# Shaping a minibinder against a Bifidobacterium cupin

A lone tyrosine stands among the leucines, isoleucines and valines of this binding site, on a putative cupin region from Bifidobacterium. Those residues line a face of strands, flanked by helices that include an acidic stretch. The binder is a helical protein of 63 residues.

Target sequence: MDAIRMTSAHTALMEQFPIEKDAIERHSIIENPLVQNELVVLDAGQEIAEHASDQLVIVTLINGSIEFTVQDTVQYMHGGDVIYMVPGELHKVKAMEQSYMSLTKINAKAVDCLEDEEAEKEAKALEKEEADAGKCDGCGCGK

Starting binder: SSEFWAALYRQQYERYYQIYLNLMEELRENGPDERTERVAKAIYYLAMQFYELYEEAEAELRQ

All structures and outcomes here come from computational prediction, not from measurement. Each design is compared with the incumbent, the best design up to that point. Residues belong to the binder unless marked as the target's.

## The middle of helix 2 and the start of helix 1

The first mutation is Y45E, at a helix 2 tyrosine resting on target L34, V35 and L114. It is predicted to be harmful, and the starting design remains the incumbent. Glutamate reaches only target L34, probably because a short, charged side chain covers this hydrophobic patch poorly.

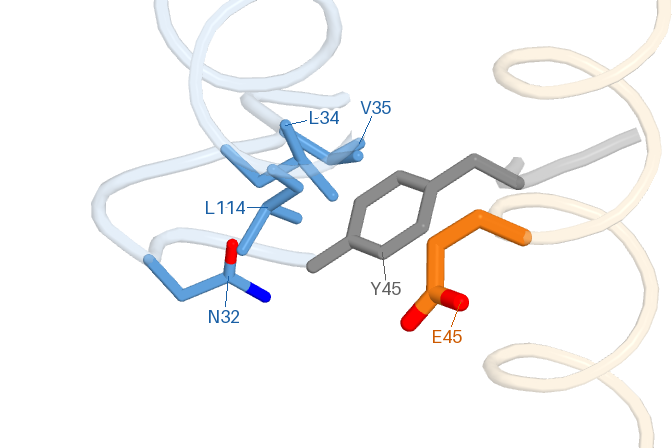
Y45E beside target L34, V35 and L114, with the old side chain gray, the new one orange and target residues blue. In every panel, a dashed line is a polar contact in that particular model; the description keeps to bonds found in a majority of the models.

A7S changes a helix 1 alanine with no lasting target contact. The mutation is predicted to be harmless, but brings no gain and is not kept. Serine also stays clear of the target.

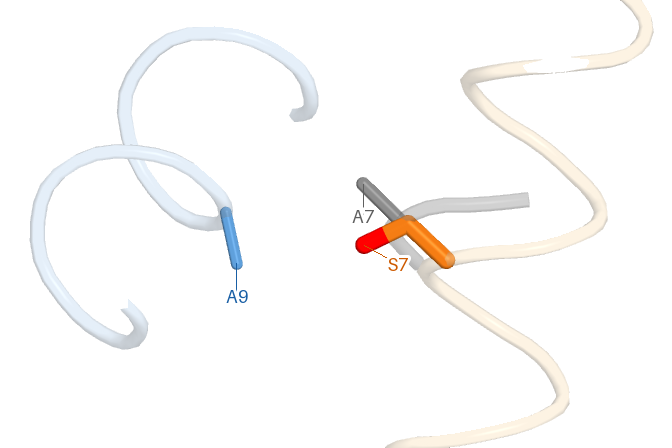
A7S near target A9.

K41L replaces a lysine lying against target V111 and E115. The design is inferior by the score and is dropped. Leucine meets target L114 and E115, but a positive charge may suit these acidic surroundings better.

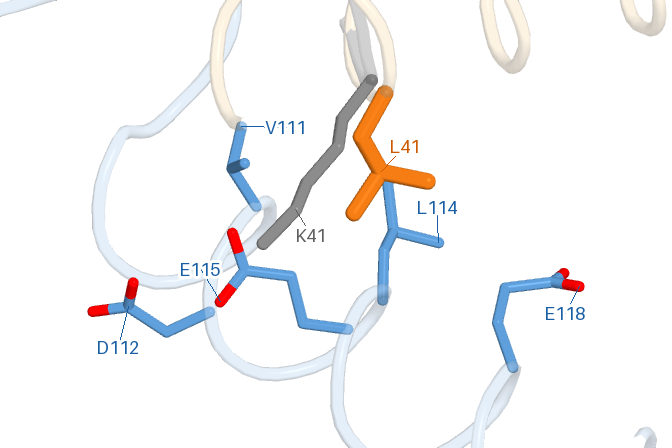
K41L with target V111, D112, L114 and E115.

F50W enlarges a ring that sits on target I30 and N37. This is computed to be highly unfavorable and is discarded. The model cannot place the binder reliably, so crowding by tryptophan is only a guess.

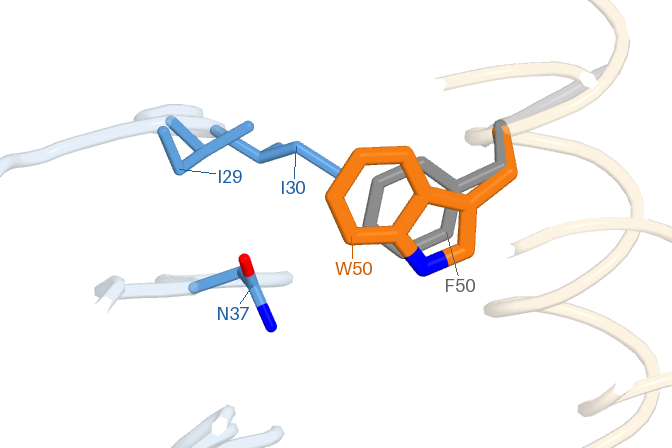
F50W, overlaid on the earlier design's pose, with target I29, I30 and N37.

## Along helix 2 and across to helix 1

R35E, E37R and R38L come together. R35 hydrogen-bonds to the backbone of target Y84, touches target V86 and pairs with target E89. E37 has no regular partner, while R38 forms a salt bridge with target D112. The design is superior by the score and becomes the incumbent.

E35 retains only the contact with target V86. R37 takes over the bridge to target D112, L38 leans on that same aspartate, and V39 gains target L56. The rearrangement may improve packing while preserving a charge pair, though no single mutation can be credited.

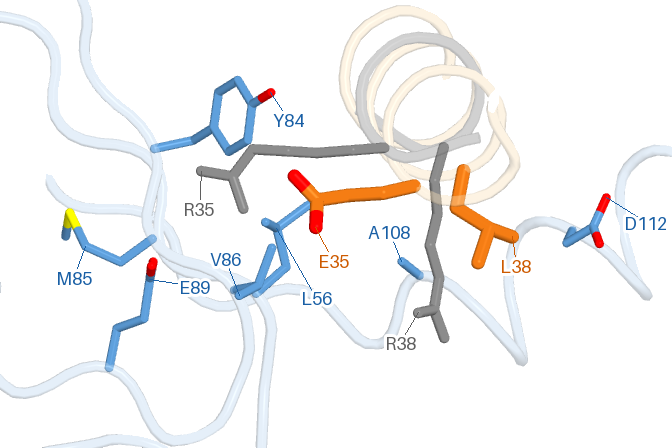
R35E and R38L near target Y84, V86, E89 and D112.

The next design combines Y44R, Y45V, Q49S and Y51R. Y44 grazes target E115, Y45 covers target L34, V35 and V111, Q49 hydrogen-bonds to target N32, and Y51 has no stable contact. The set is predicted to be very harmful and is rejected. Neither arginine finds a partner, V45 holds only target V111, and S49 loses the hydrogen bond. Shortening the side chains at 45 and 49 is a plausible cause.

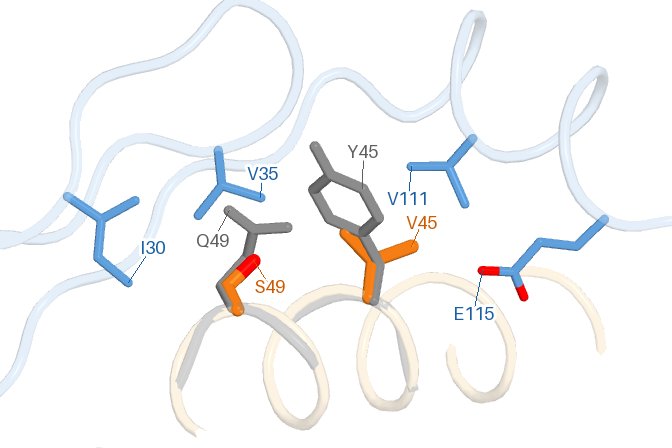
Y45V and Q49S with target I30, V35 and V111, the old binder overlaid on the new pose.

S1Y, V39L, K41P and A42G follow. S1 brushes target Q16, V39 sits on target L56 and Y84, K41 pairs with target D112 and touches target E115, and A42 nestles against target I106 and A108. The result is far inferior by the score, so the incumbent stands. Y1 is unengaged and L39 adds target I58, but P41 loses the salt bridge and G42 makes only faint contact. Proline and glycine both tend to destabilize helices, which may contribute.

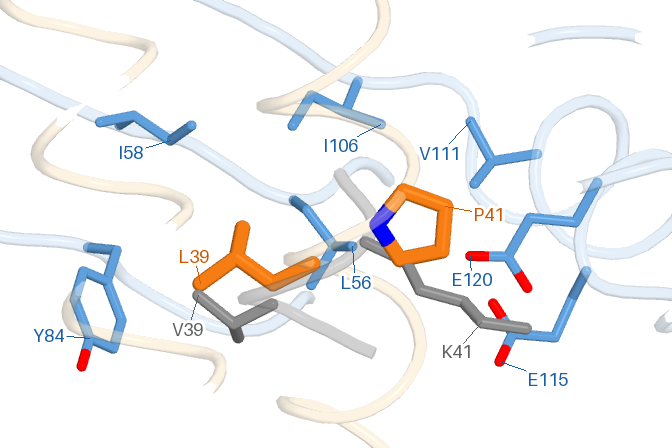
V39L and K41P among target L56, I58, Y84, V111 and E115.

R15Y, L38Y and Y45M involve both helices. R15 lies on target T60, G80 and V82, L38 on target D112, and Y45 on its hydrophobic patch. The combination is computed to be strongly unfavorable and is set aside.

The binder shifts, with Y15 hydrogen-bonding to the backbone of target G80 and Y38 meeting target L56 and V111. M45 touches target A110 and V111, leaving target L34 and V35, and R37 loses its salt bridge. Poorer coverage from position 45 may again matter, but it is not isolated here.

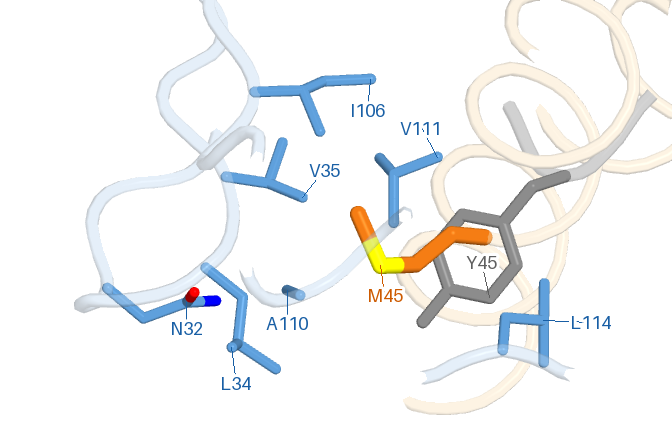
Y45M with target L34, V35, A110 and V111.

## Facing the target's strands

In L8E, Y16F and E35K, the original residues respectively skim target I62, hydrogen-bond to target T60 and touch target V86. This design is predicted to be harmful and goes no further. E8 rests on target I62, F16 trades the hydrogen bond for contact with target I58, and K35 disengages. A charge beside isoleucine or the loss of a polar group at 16 could each be costly.

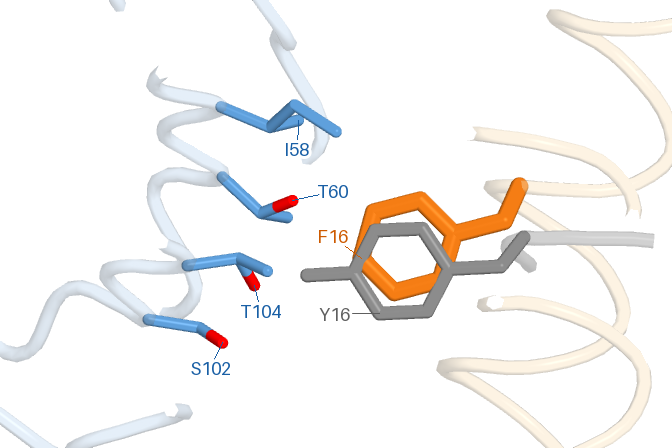
Y16F with target I58, T60, S102 and T104.

Another design brings S1N, R15D, E35M and L46F. Beforehand, S1 grazes target Q16, R15 spans target T60, G80 and V82, E35 touches target V86, and L46 sits on target T104. It is inferior by the score and is not adopted.

N1 and M35 keep the old contacts, whereas D15 loses them. F46 spreads across the strands, including target I30, N37 and I58, as the binder moves and F50 leaves target N37. The larger ring may displace its neighbor, so wider contact need not mean a better fit.

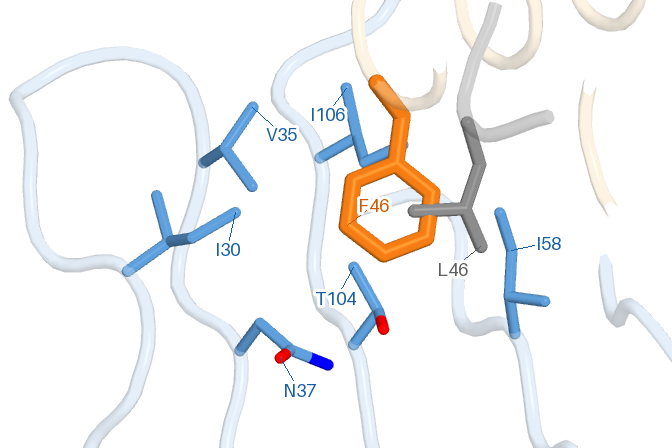
L46F among target I30, V35, N37, I58, T104 and I106.

Y16H alone replaces the tyrosine that hydrogen-bonds to target T60. It is computed to be neutral, and the incumbent stays. Histidine rests on target T60 without that bond, while Q12 gains one to target S102, perhaps in compensation. The tyrosine's own bond therefore seems dispensable.

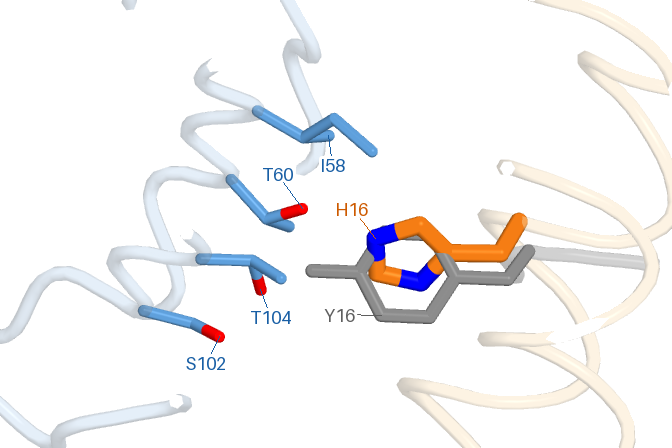
Y16H near target T60, S102 and T104.

I43F alters a helix 2 residue that touches target I58. The mutation is predicted to be helpful and is carried into a new incumbent. Phenylalanine keeps target I58 and extends to target V82 and Y84, the site's tyrosine. The ring probably covers hydrophobic surface that isoleucine cannot reach.

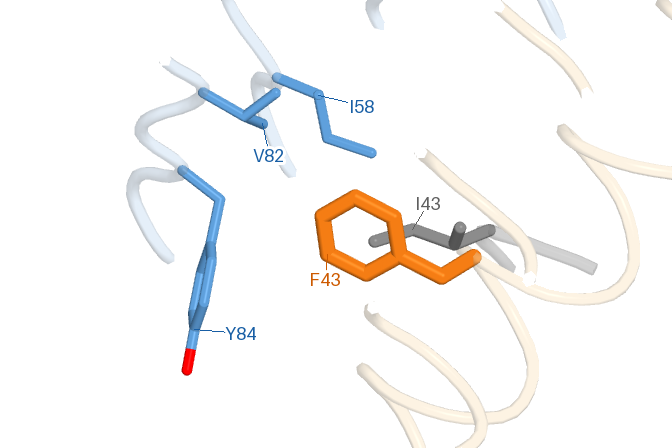
I43F with target I58, V82 and Y84.

## Around the target's acidic helix

A7S, Q11G, Y16H and Y44R are applied together. A7 and Q11 have no consistent contact, Y16 rests on and hydrogen-bonds to target T60, and Y44 just reaches target E115. The design is computed to be favorable, and all four mutations enter the incumbent.

S7 and G11 stay off the target, H16 hydrogen-bonds to target T60, and R44 forms salt bridges with target E115 and E122. Since A7S and Y16H were each neutral earlier, these bridges are an attractive explanation. Yet Y44R is not tested alone, and it found no partner alongside Y45V, Q49S and Y51R, so any benefit likely depends on its neighbors.

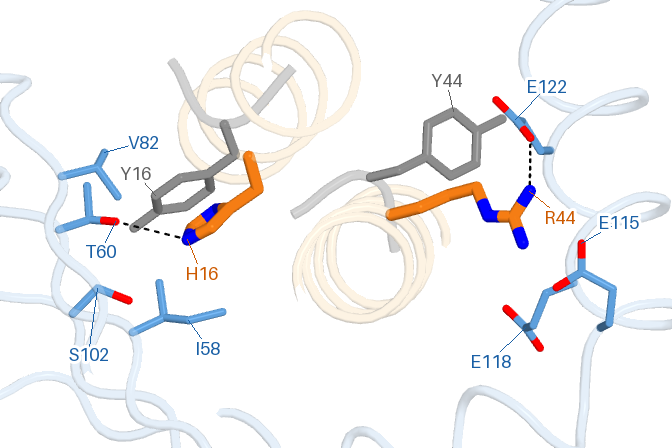
Y16H and Y44R with target T60, E115 and E122.

R10H replaces a helix 1 arginine that now pairs with target E129. The design is about level by the score and is not retained. Histidine lies against the same glutamate and hydrogen-bonds to it, which may stand in for the salt bridge.

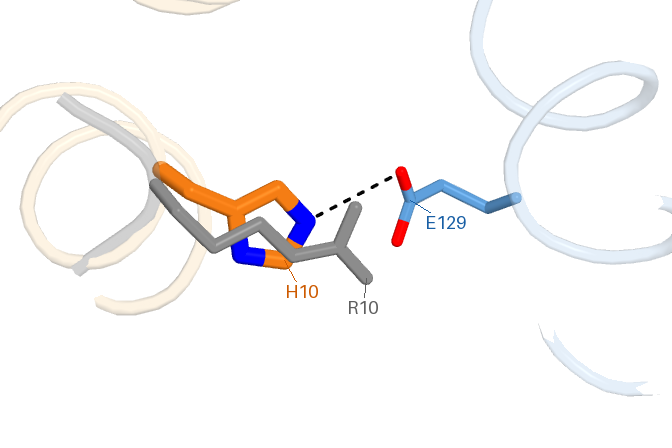
R10H beside target E129.

R10Q, A42L and F50Q change that arginine, the alanine on target I106 and the ring on target I30 and N37. Together they are predicted to be severely harmful, leaving the incumbent in place. Q10 loses target E129 and Q50 scarcely reaches the ring's partners. L42 contacts target L56, I106, A108 and V111, while V39 loses target L56 and Q49 its hydrogen bond. Crowding at 42 and weaker packing at 50 are both possible causes.

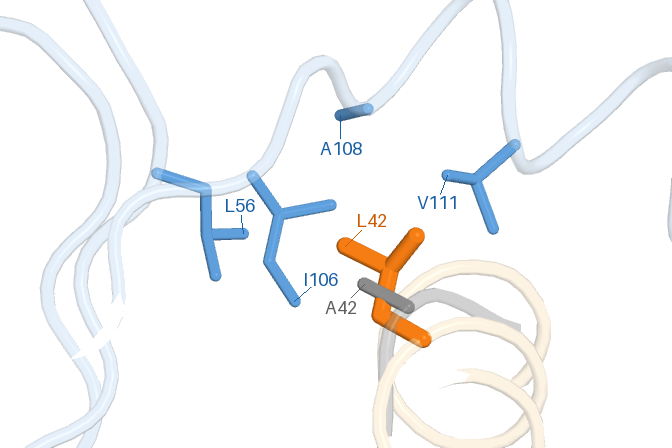
A42L among target L56, I106, A108 and V111.

Y51L removes a tyrosine that now touches target A125 and hydrogen-bonds to target E129. It is predicted to be harmless, with no gain to carry forward. Leucine makes no lasting contact, suggesting that these peripheral interactions add little.

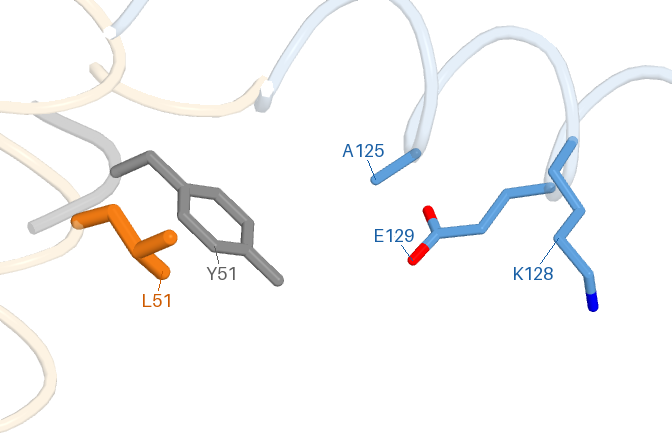
Y51L near target A125, K128 and E129.

## The whole interface

The best design carries A7S, Q11G, Y16H, R35E, E37R, R38L, I43F and Y44R. It is far superior to the start by the score, and its interface is predicted with confidence.

Final binder: SSEFWASLYRGQYERHYQIYLNLMEELRENGPDEETRLVAKAFRYLAMQFYELYEEAEAELRQ

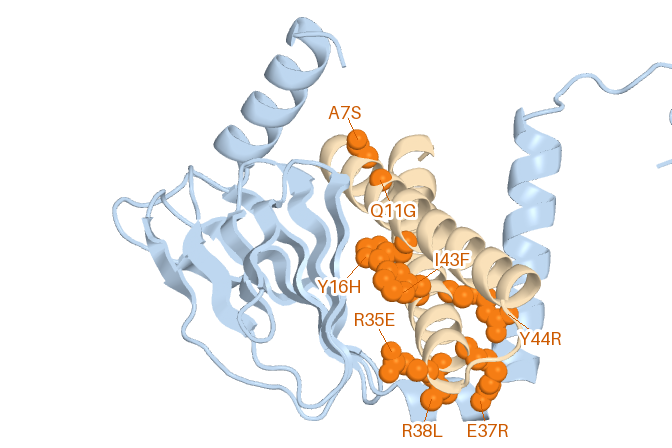
The final complex, with the target pale blue, the binder pale orange and side chains that differ from the start as orange spheres.

## What the target wants

The predictions favor a hydrophobic core along helix 2: phenylalanine at 43 over target I58, V82 and Y84, tyrosine at 45 over target L34, V35 and L114, and phenylalanine at 50 on target I30 and N37. Modest side chains appear to suit 39, 42 and 46, and glutamine at 49 supplies a hydrogen bond to target N32, although that evidence comes from combined mutations. On helix 1, F4 and W5 cover target F17 and its surroundings, but are never varied.

Around this core, the favored designs place positive residues at 37, 41 and 44, facing target D112, E115 and E122. They keep arginine at 15 and accept either tyrosine or histidine at 16, while positions 7, 10 and 51 show some tolerance.

The predictions argue most directly against glutamate at 45, leucine at 41 and tryptophan at 50. Less directly, they caution against other smaller residues at 45, extra bulk at 42 or 46, and proline or glycine in the contacting stretch of helix 2.